User: The target is a DinB-like domain-containing protein from the Bacteroidota/Chlorobiota group, and the binder is a nanobody.

Target sequence: MTARPRPEEYAPFYAGYIDAVPDVDLFETLETQPVELDQLLAEADPDYAYEPGKWAVLQVIQHMADTERVFAFRALWWARGETSPLAGFDQDDWMPHAPEQSLGEAFTEFLAIRASTLALFQPLAPEAWGRGGEASGHHMTVRAAAWVLAGHVEHHTRILRERYGLG

Starting nanobody: QVQLQESGGGLVQAGGSLRLSCAASGTTSSILVRGWYRQAPGKEREFVAAILRSGRTLYADSVKGRFTISRDNAKNTVYLQMNSLKPEDTAVYYCAVEEELTLDNERSIYWGQGTQVTVSS

Computed backbone of the complex, before any changes:
């Protein structure tokens, strides 16, 4: 079981996402999340938002896919020994450029991305998990990036249940 | 939207103690992190302490062992107990909450108005 990252492995404002990950093997979480999300989305209205100015269900799924690509790329970069600083991103700047998709298409994209994420992480040597670098002006390790992307899905899954009424 | 109300700042002698409070109201279900940052004159705002949804706590090295963060979930209130205060702890202390939008930048952190803490020698 890969251990939860220590606080020095990430900027404090990621702590909430990392905290959201259950105390089970990380790979168990990564394999379970697509199944739980599929069940949540089965009867979802893709255009529903729980209040004005909040993302619709479709936009939340697109954001989850985009975010996983970013953090998986950061993990790849550092796992391969790269140390050049990486740019940050702003999800609100990205959303207006999101493609027209059905909810099924967006979820299929998320599944493909998660399969890629698992393929990236499964063969990593133990020492690779502690490698890191700078993204958006802050230090982060491969381990922390993995927990952030898992915790981000945990967080949005909880919000989809609690605020969007799914499940 | 979350609304934050801070209290508890003031003037204190070195070695003394203060307790800061931050009450949150409004929609709090999306909050991941509650915490405190501080900003001394001419310096960047810096992290002080946080408490997570699980109850785990984080502290900056400069305050570890002297400051304690705690919460009262029934009151939606977070406390910062500051003991063994030093002149270098002098700053405006900001209550902060972080929601789901805080990837890669601090713009997704909601801030209180700030409360002045002054530690005299």
């Amino acid at each position: 079981m890969t251990a939860r990252p220590r606080p020095e492995e990430y900027a404090p404002f990621y702590a909430g996402y990392i905290d959201a990950v259950p105390d089970v093997d990380l790979f168990e979480t990564l394999e379970t999340q697509p199944v739980e999300l599929d069940q949540l989305l089965a009867e979802a209205d893709p255009d529903y938002a729980y209040e004005p100015g909040k993302w619709a269900v479709l936009q939340v799924i697109q954001h989850m896919a985009d975010t996983e690509r970013v953090f998986a790329f950061r993990a790849l970069w550092w796992a391969r020994g790269e140390t050049s600083p990486l740019a940050g991103f702003d999800q609100d700047d990205w959303m207006p450029h999101a493609p027209e998709q059905s909810l099924g298409e967006a979820f299929t994209e998320f599944l493909a991305i998660r399969a890629s994420t698992l393929a990236l992480f499964q063969p990593l040597a133990p020492e690779a998990w502690g490698r890191g670098g700078e993204a958006s002006g802050h230090h982060m390790t491969v381990r922390a990036a993995a927990w952030v992307l898992a915790g981000h899905v945990e967080h949005h899954t909880r919000i989809l249940r609690e605020r969007y009424g799914l499940g | 939207q979350v609304q934050l109300q801070e209290s508890g700042g003031g003037l204190v002698q070195a070695g003394g103690s203060l307790r800061l409070s931050c009450a949150a109201s409004g929609t709090t279900s999306s909050i991941l992190v509650r915490g405190w940052y501080r900003q001394a004159p001419g310096k960047e705002r810096e992290f002080v302490a946080a408490i997570l949804r699980s109850g785990r706590t984080l502290y900056a090295d400069s305050v570890k062992g002297r400051f304690t963060i705690s919460r009262d979930n029934a009151k939606n209130t977070v406390y910062l107990q500051m003991n063994s205060l030093k002149p270098e702890d002098t700053a405006v202390y900001y209550c902060a909450v972080e929601e789901e939008l805080t990837l890669d930048n601090e713009r997704s952190i909601y801030w209180g108005q700030g409360t002045q803490v002054t530690v005299s020698s």

How does this design sit on the target?

Model: All structures and binding effects here are computed, not measured. Numbering runs sequentially along each chain, without an antibody scheme.

In CDR3, L103 nestles among target Y17, T67, F71, F89 and H152, while D104 and R107 form salt bridges with target R74 and D90. In CDR2, L52 rests on target A15 and D19, S54 hydrogen-bonds to D19, and R56 pairs with D19 and D23. CDR1's L32 lies against target Y17 and H155.

User: What does L52Q+E98D do to the nanobody?

Model: This candidate is predicted to bind far worse. In the parent, L52 covers target A15 and D19, while CDR3's E98 only grazes target F13. The candidate has no reliable pose, so losing leucine's nonpolar contact is just a possible cause.

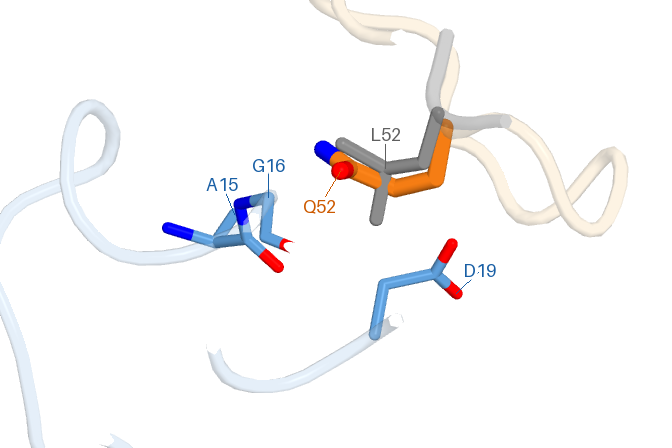
L52Q is overlaid on the parent's pose near target A15, G16 and D19, with the old side chain gray, the new one orange and target residues blue. Dashes in these pictures mark polar contacts in a single prediction; the discussion ignores those that don't recur across predictions.

User: And L103I+R107H?

Model: Predicted binding is about the same, so the parent stays. I103 keeps leucine's neighbors and adds a backbone hydrogen bond to target Y14, suggesting that this pocket accepts either isomer. H107 loses the salt bridge to target D90, though a gain and a loss could be canceling.

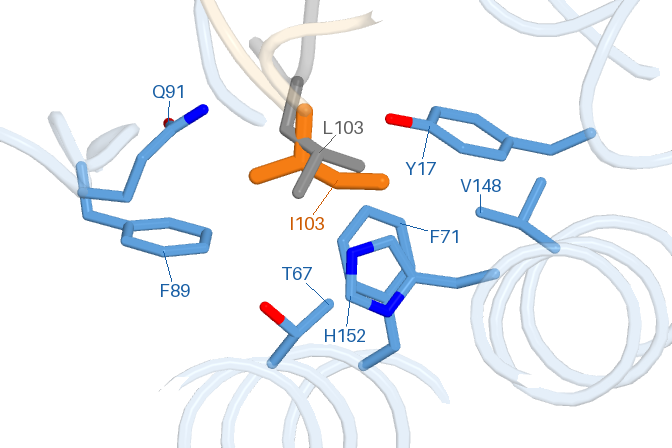
L103I is shown among target Y17, T67, F71, F89 and H152.

User: What about E98I+E100D, both in CDR3?

Model: The pair outperforms the parent in silico and is carried forward. I98 settles against target F13, which glutamate hardly reached, and a nonpolar side chain plausibly suits that ring better. D100 replaces faint contacts with a backbone hydrogen bond to target Y17, and L103 gains one to target Y14. Either mutation could be responsible.

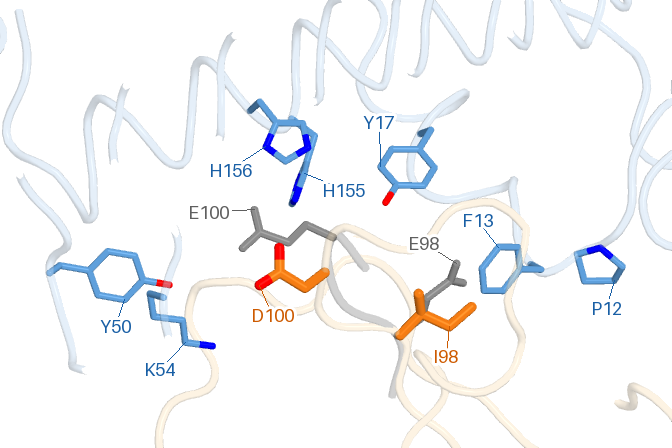
E98I+E100D is shown near target F13, Y17 and H155.

User: How does L101D+R107K compare with that parent?

Model: It is a better predicted binder and becomes the parent. D101 keeps the backbone hydrogen bond to target Q91 but gives up leucine's contact with target H156, and K107 preserves the salt bridge to target D90. Nearby, T102 loses contact with Q91, while D100 gains a hydrogen bond to target H155. That bond may help, but the contacts offer no clear explanation.

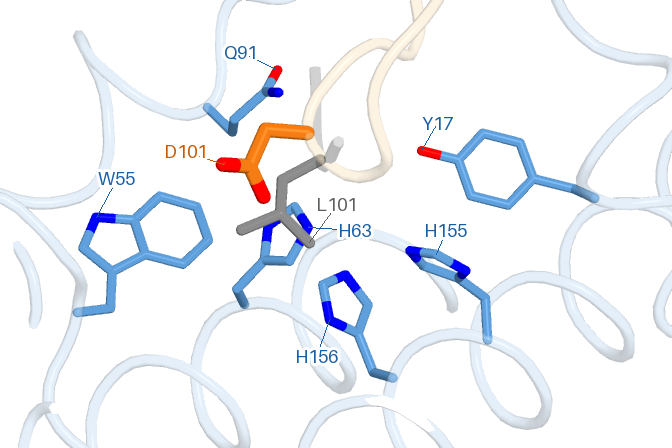
L101D is shown near target Q91, H155 and H156.

User: What happens with D100N+N105S?

Model: The calculation finds little difference, and the parent stays. N100 loses the hydrogen bonds to target Y17 and H155, and CDR3 position 105 remains peripheral. R56 gains a bond to the backbone of target D19. Either that compensates or aspartate's bonds are worth little.

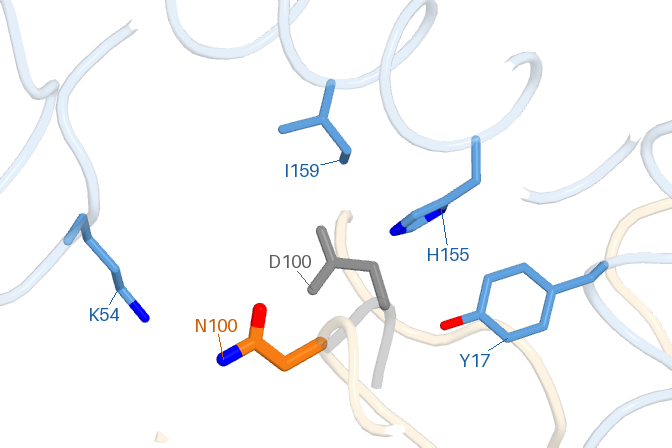
D100N is shown near target Y17, H155 and I159.

User: And S29L+R56T, in CDR1 and CDR2?

Model: This one underperforms in silico. L29 touches target R163 but cannot make serine's side-chain hydrogen bond to it. Short, neutral T56 loses the salt bridges to target D19 and D23. Those losses probably outweigh any relief from removing a positive charge near target R4.

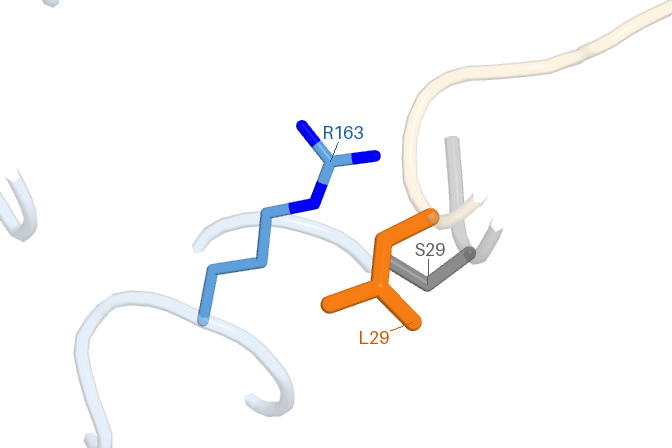
S29L is shown beside target R163.

User: How about L32I+K107L?

Model: The calculation strongly disfavors it. I32 still meets target G16 and Y17 but no longer H155, perhaps because it branches closer to the backbone. L107 trades the salt bridge to target D90 for contact with target F13, and L103 loses its bond to target Y14. The cost cannot be divided between the mutations.

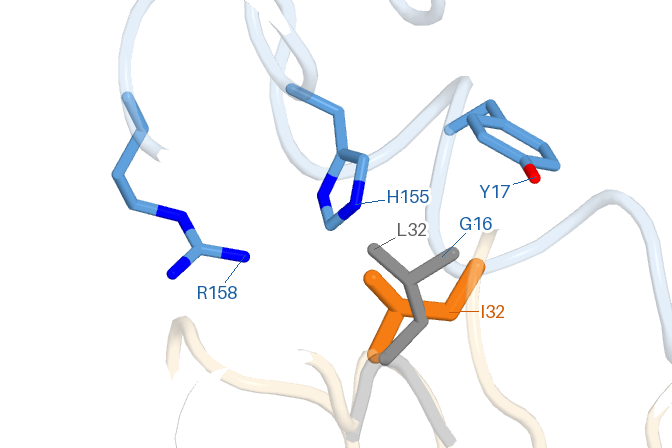
L32I is shown near target G16, Y17 and H155.

User: What does L32V+N105P give?

Model: A much poorer predicted binder. The smaller V32 leaves target G16, Y17 and H155, while P105 meets target F13. The pose shifts, and D100 swaps its bond to H155 for salt bridges with target R158 and R163. Lost packing or a proline-constrained CDR3 could be responsible, and the new charge pairs do not rescue it.

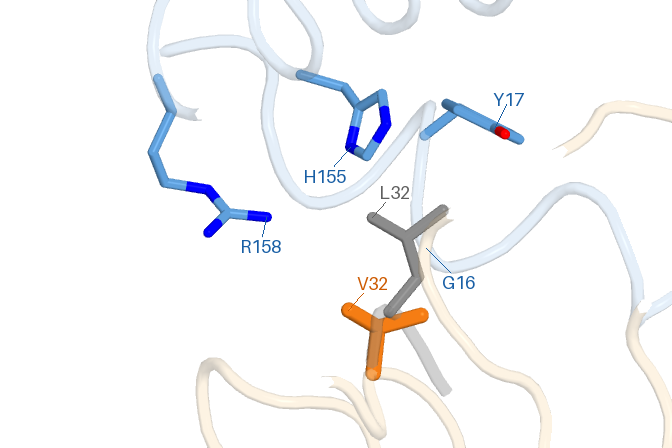
L32V is shown near target G16, Y17, H155 and R158.

User: And D100N+E106K?

Model: It is level with the parent in silico and is not adopted. N100 hydrogen-bonds to target Y17 but lets go of H155, again suggesting that aspartate is dispensable here. CDR3's E106 only skims target H138 and K106 has no lasting partner, which may be why the charge reversal is tolerated.

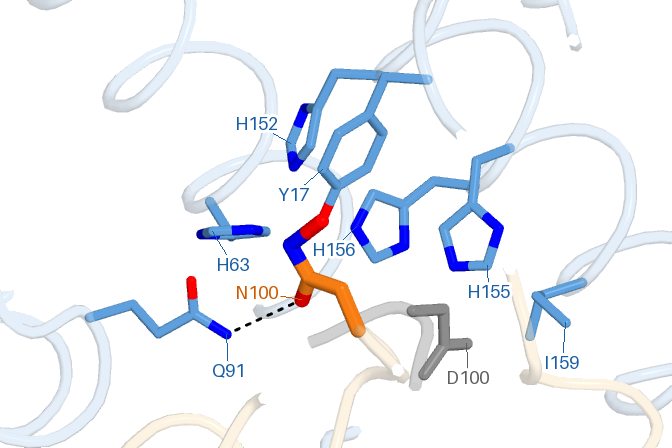
D100N is shown near target Y17, H155 and H156.

User: What about R53D+K107Y?

Model: Predicted binding is far worse. CDR2's R53 lies against target R158 despite their like charges, so aspartate might seem a natural replacement. However, it shortens the side chain and adds negative charge near target D19, while tyrosine cannot form lysine's salt bridge to target D90. With no dependable pose, these explanations remain tentative.

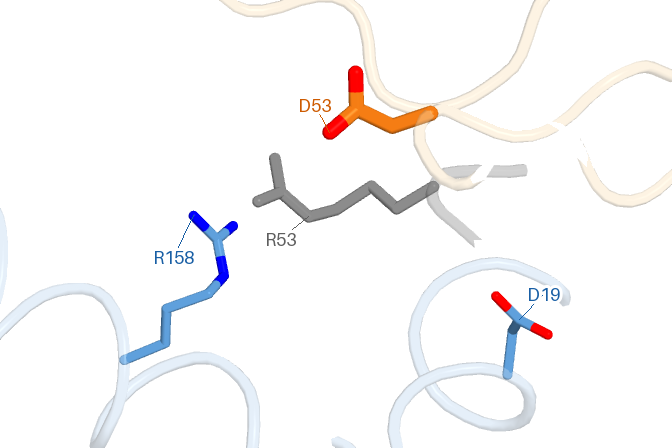
R53D is shown near target D19 and R158.

User: How does S29G+D100N fare?

Model: It is disfavored by the calculation. G29 loses serine's hydrogen bond to target R163, and N100 only brushes target Y17. Since D100N appears in two candidates with unchanged predictions, suspicion falls on S29G, through the missing hydroxyl or a looser CDR1.

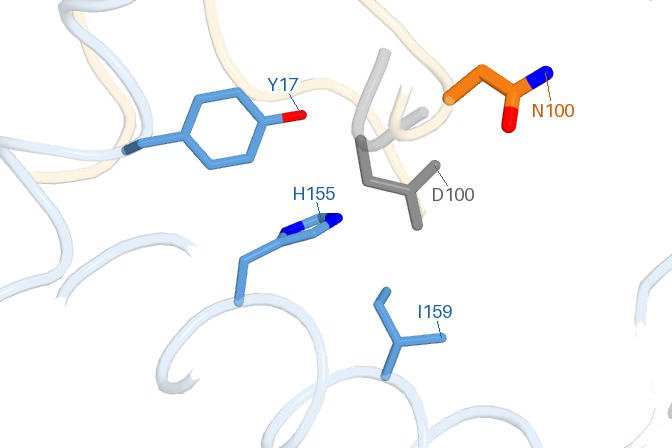
D100N is shown beside target Y17, H155 and I159.

User: And L32F+N105G?

Model: This candidate is predicted to bind worse. F32 retains leucine's contacts with target G16, Y17 and H155, and G105 stays peripheral. However, S29 loses its hydrogen bond to target R163, which now pairs with D100. The larger ring may disturb its neighbors, or glycine may loosen CDR3.

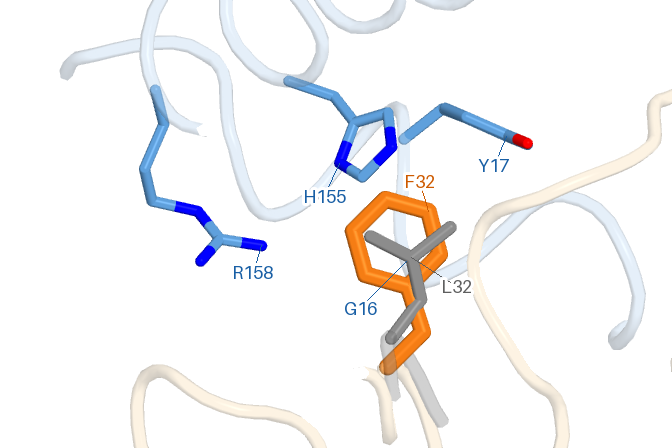
L32F is shown against target G16, Y17 and H155.

User: What comes of L52K+D100W?

Model: It underperforms by a wide margin in silico, with no trustworthy pose. Lysine puts a charge where leucine covers target A15 and D19, and tryptophan may be too bulky for aspartate's place by target Y17 and H155. Either could disrupt the fit.

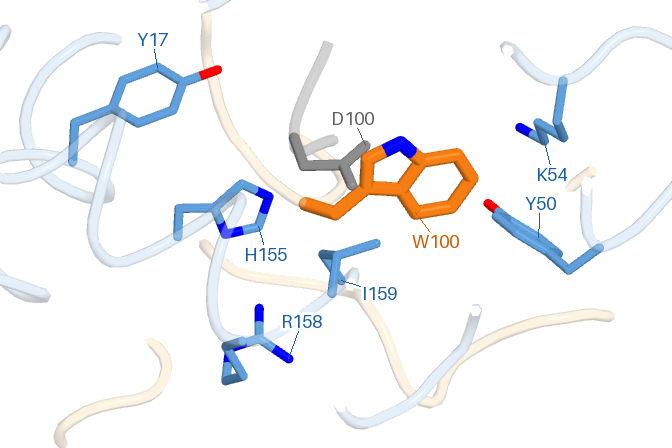
D100W is overlaid on the parent's pose near target Y17, H155 and I159.

User: What about L58N+D104E?

Model: The result is a poorer predicted binder. E104 keeps the salt bridge to target R74 and hydrogen bonds to Y14 and F89, but loses contact with G88 and S136. That suggests length matters here as well as charge. CDR2's position 58 also turns polar and moves from target A15 to P7, and framework F47 leaves target P12, so the cost may be shared.

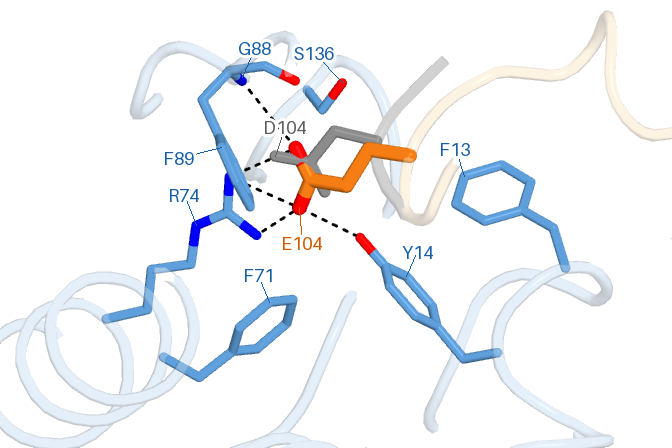
D104E is shown among target Y14, R74, G88, F89 and S136.

User: And L52S+T102V?

Model: The calculation heavily disfavors this pair. S52 hydrogen-bonds to target D19 but no longer covers A15. In CDR3, V102 keeps threonine's backbone bond to target Y17 and adds contact with F13, while D100 loses its bond to target H155. The pattern across candidates suggests that a polar side chain cannot replace L52's packing, although T102V may contribute.

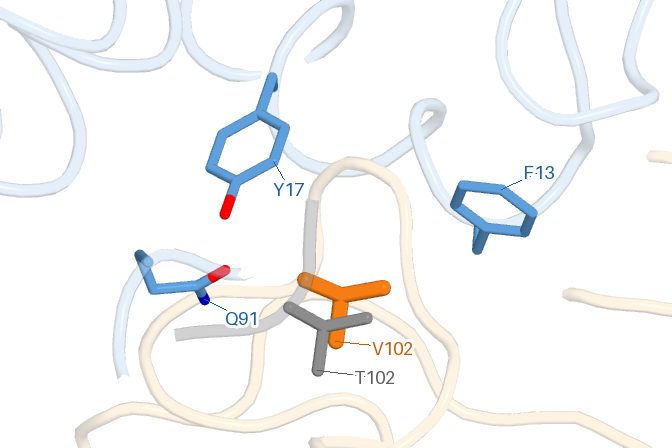
T102V is shown near target F13, Y17 and Q91.

User: How does I98S+K107S do?

Model: It is predicted to bind worse than the parent. S98 scarcely reaches target F13, and S107 has no steady partner in place of target D90. D100 also loses its bond to target H155. Both serines seem too short to take over the old contacts.

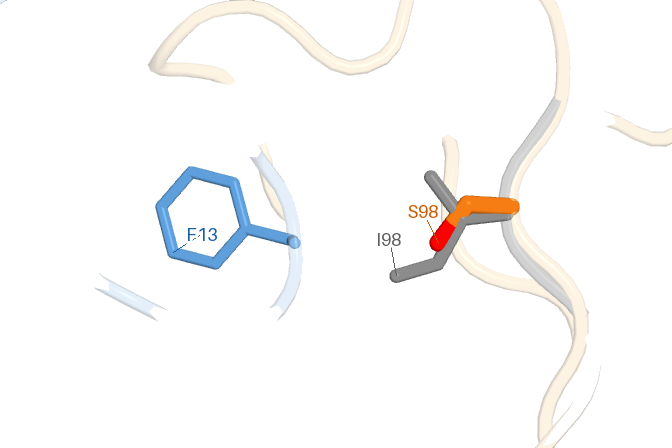
I98S is shown beside target F13.

User: What about S30N+D100G?

Model: This candidate is favored by the calculation and becomes the parent. CDR1's N30, like serine, makes only glancing contacts around target H155 and I159. G100 gives up H155 but keeps the backbone hydrogen bond to target Y17. T102 now meets target Q91 and I109 meets target F13, though L103 loses its bond to target Y14. Glycine may let CDR3 settle more closely, but its effect is not separated from that of S30N.

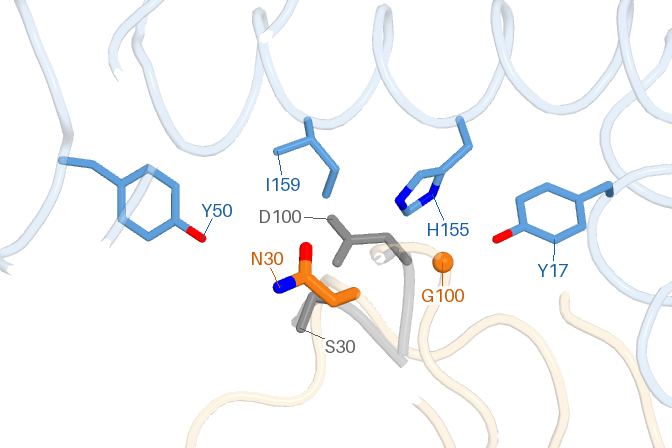
S30N+D100G is shown near target Y17, Y50, H155 and I159.

User: And L52Y+S54F?

Model: Predicted binding falls sharply, and no convincing pose emerges. In the parent, L52 and S54 both engage target D19. Phenylalanine removes serine's hydrogen-bonding hydroxyl, and two aromatic rings may crowd this stretch of target helix.

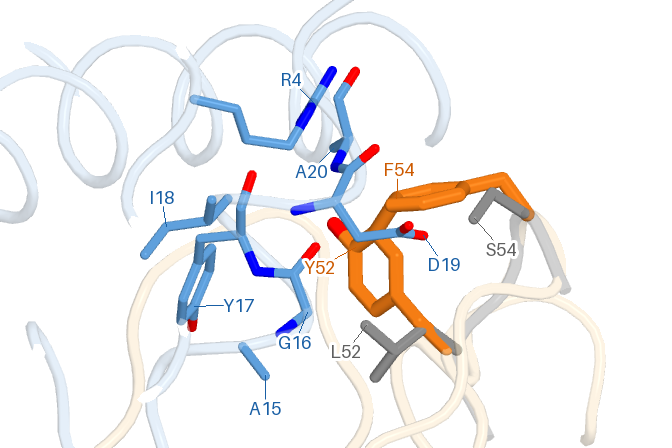
L52Y+S54F is overlaid on the parent's pose near target A15, G16 and D19.

User: Which design is best overall?

Model: The one carrying S30N+E98I+E100G+L101D+R107K relative to the start. It is a far better predicted binder than the starting nanobody, with a confidently modeled interface.

Final sequence: QVQLQESGGGLVQAGGSLRLSCAASGTTSNILVRGWYRQAPGKEREFVAAILRSGRTLYADSVKGRFTISRDNAKNTVYLQMNSLKPEDTAVYYCAVIEGDTLDNEKSIYWGQGTQVTVSS

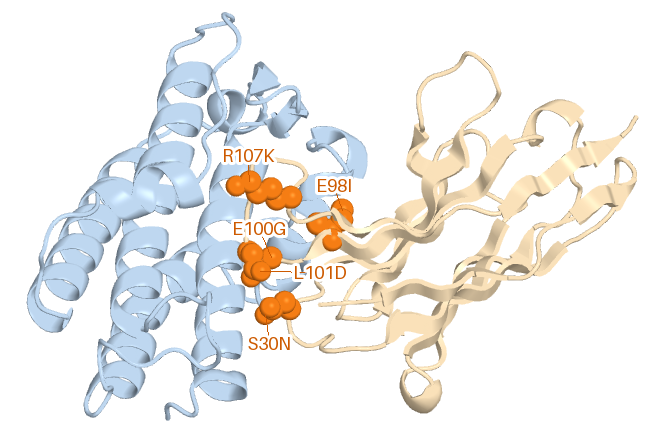
The final complex is shown with the target pale blue, the binder pale orange and side chains that differ from the start as orange spheres.

User: So what does this target want from a binder?

Model: The predictions favor well-fitted nonpolar side chains surrounded by specific polar contacts, though paired mutations make each position's role an inference.

In CDR3, position 103 suits leucine, or apparently isoleucine, in the pocket around target Y17, T67, F71 and H152. Beside it, aspartate at 104 fits target Y14, R74 and S136. Isoleucine at 98 covers target F13, and lysine at 107 pairs with target D90 and D92, although histidine there is tolerated alongside L103I. Position 100 can hold target Y17 through its backbone alone, so glycine suffices. The best design also has N30 and D101, whose roles are unclear.

In the other loops, the calculation favors leucine at 32 against target G16, Y17 and H155, and leucine at 52 over target A15 and D19. It also favors keeping S29 for target R163, R53 alongside target R158, and S54 and R56 around the acidic patch of target D19 and D23.

The changes to avoid, on these predictions, are replacing L32 or L52, adding great bulk at 54 or 100, lengthening D104, and stripping polar contacts from 29 and 56. A new hydrogen bond or salt bridge is no guarantee of better predicted binding when it comes at the expense of packing.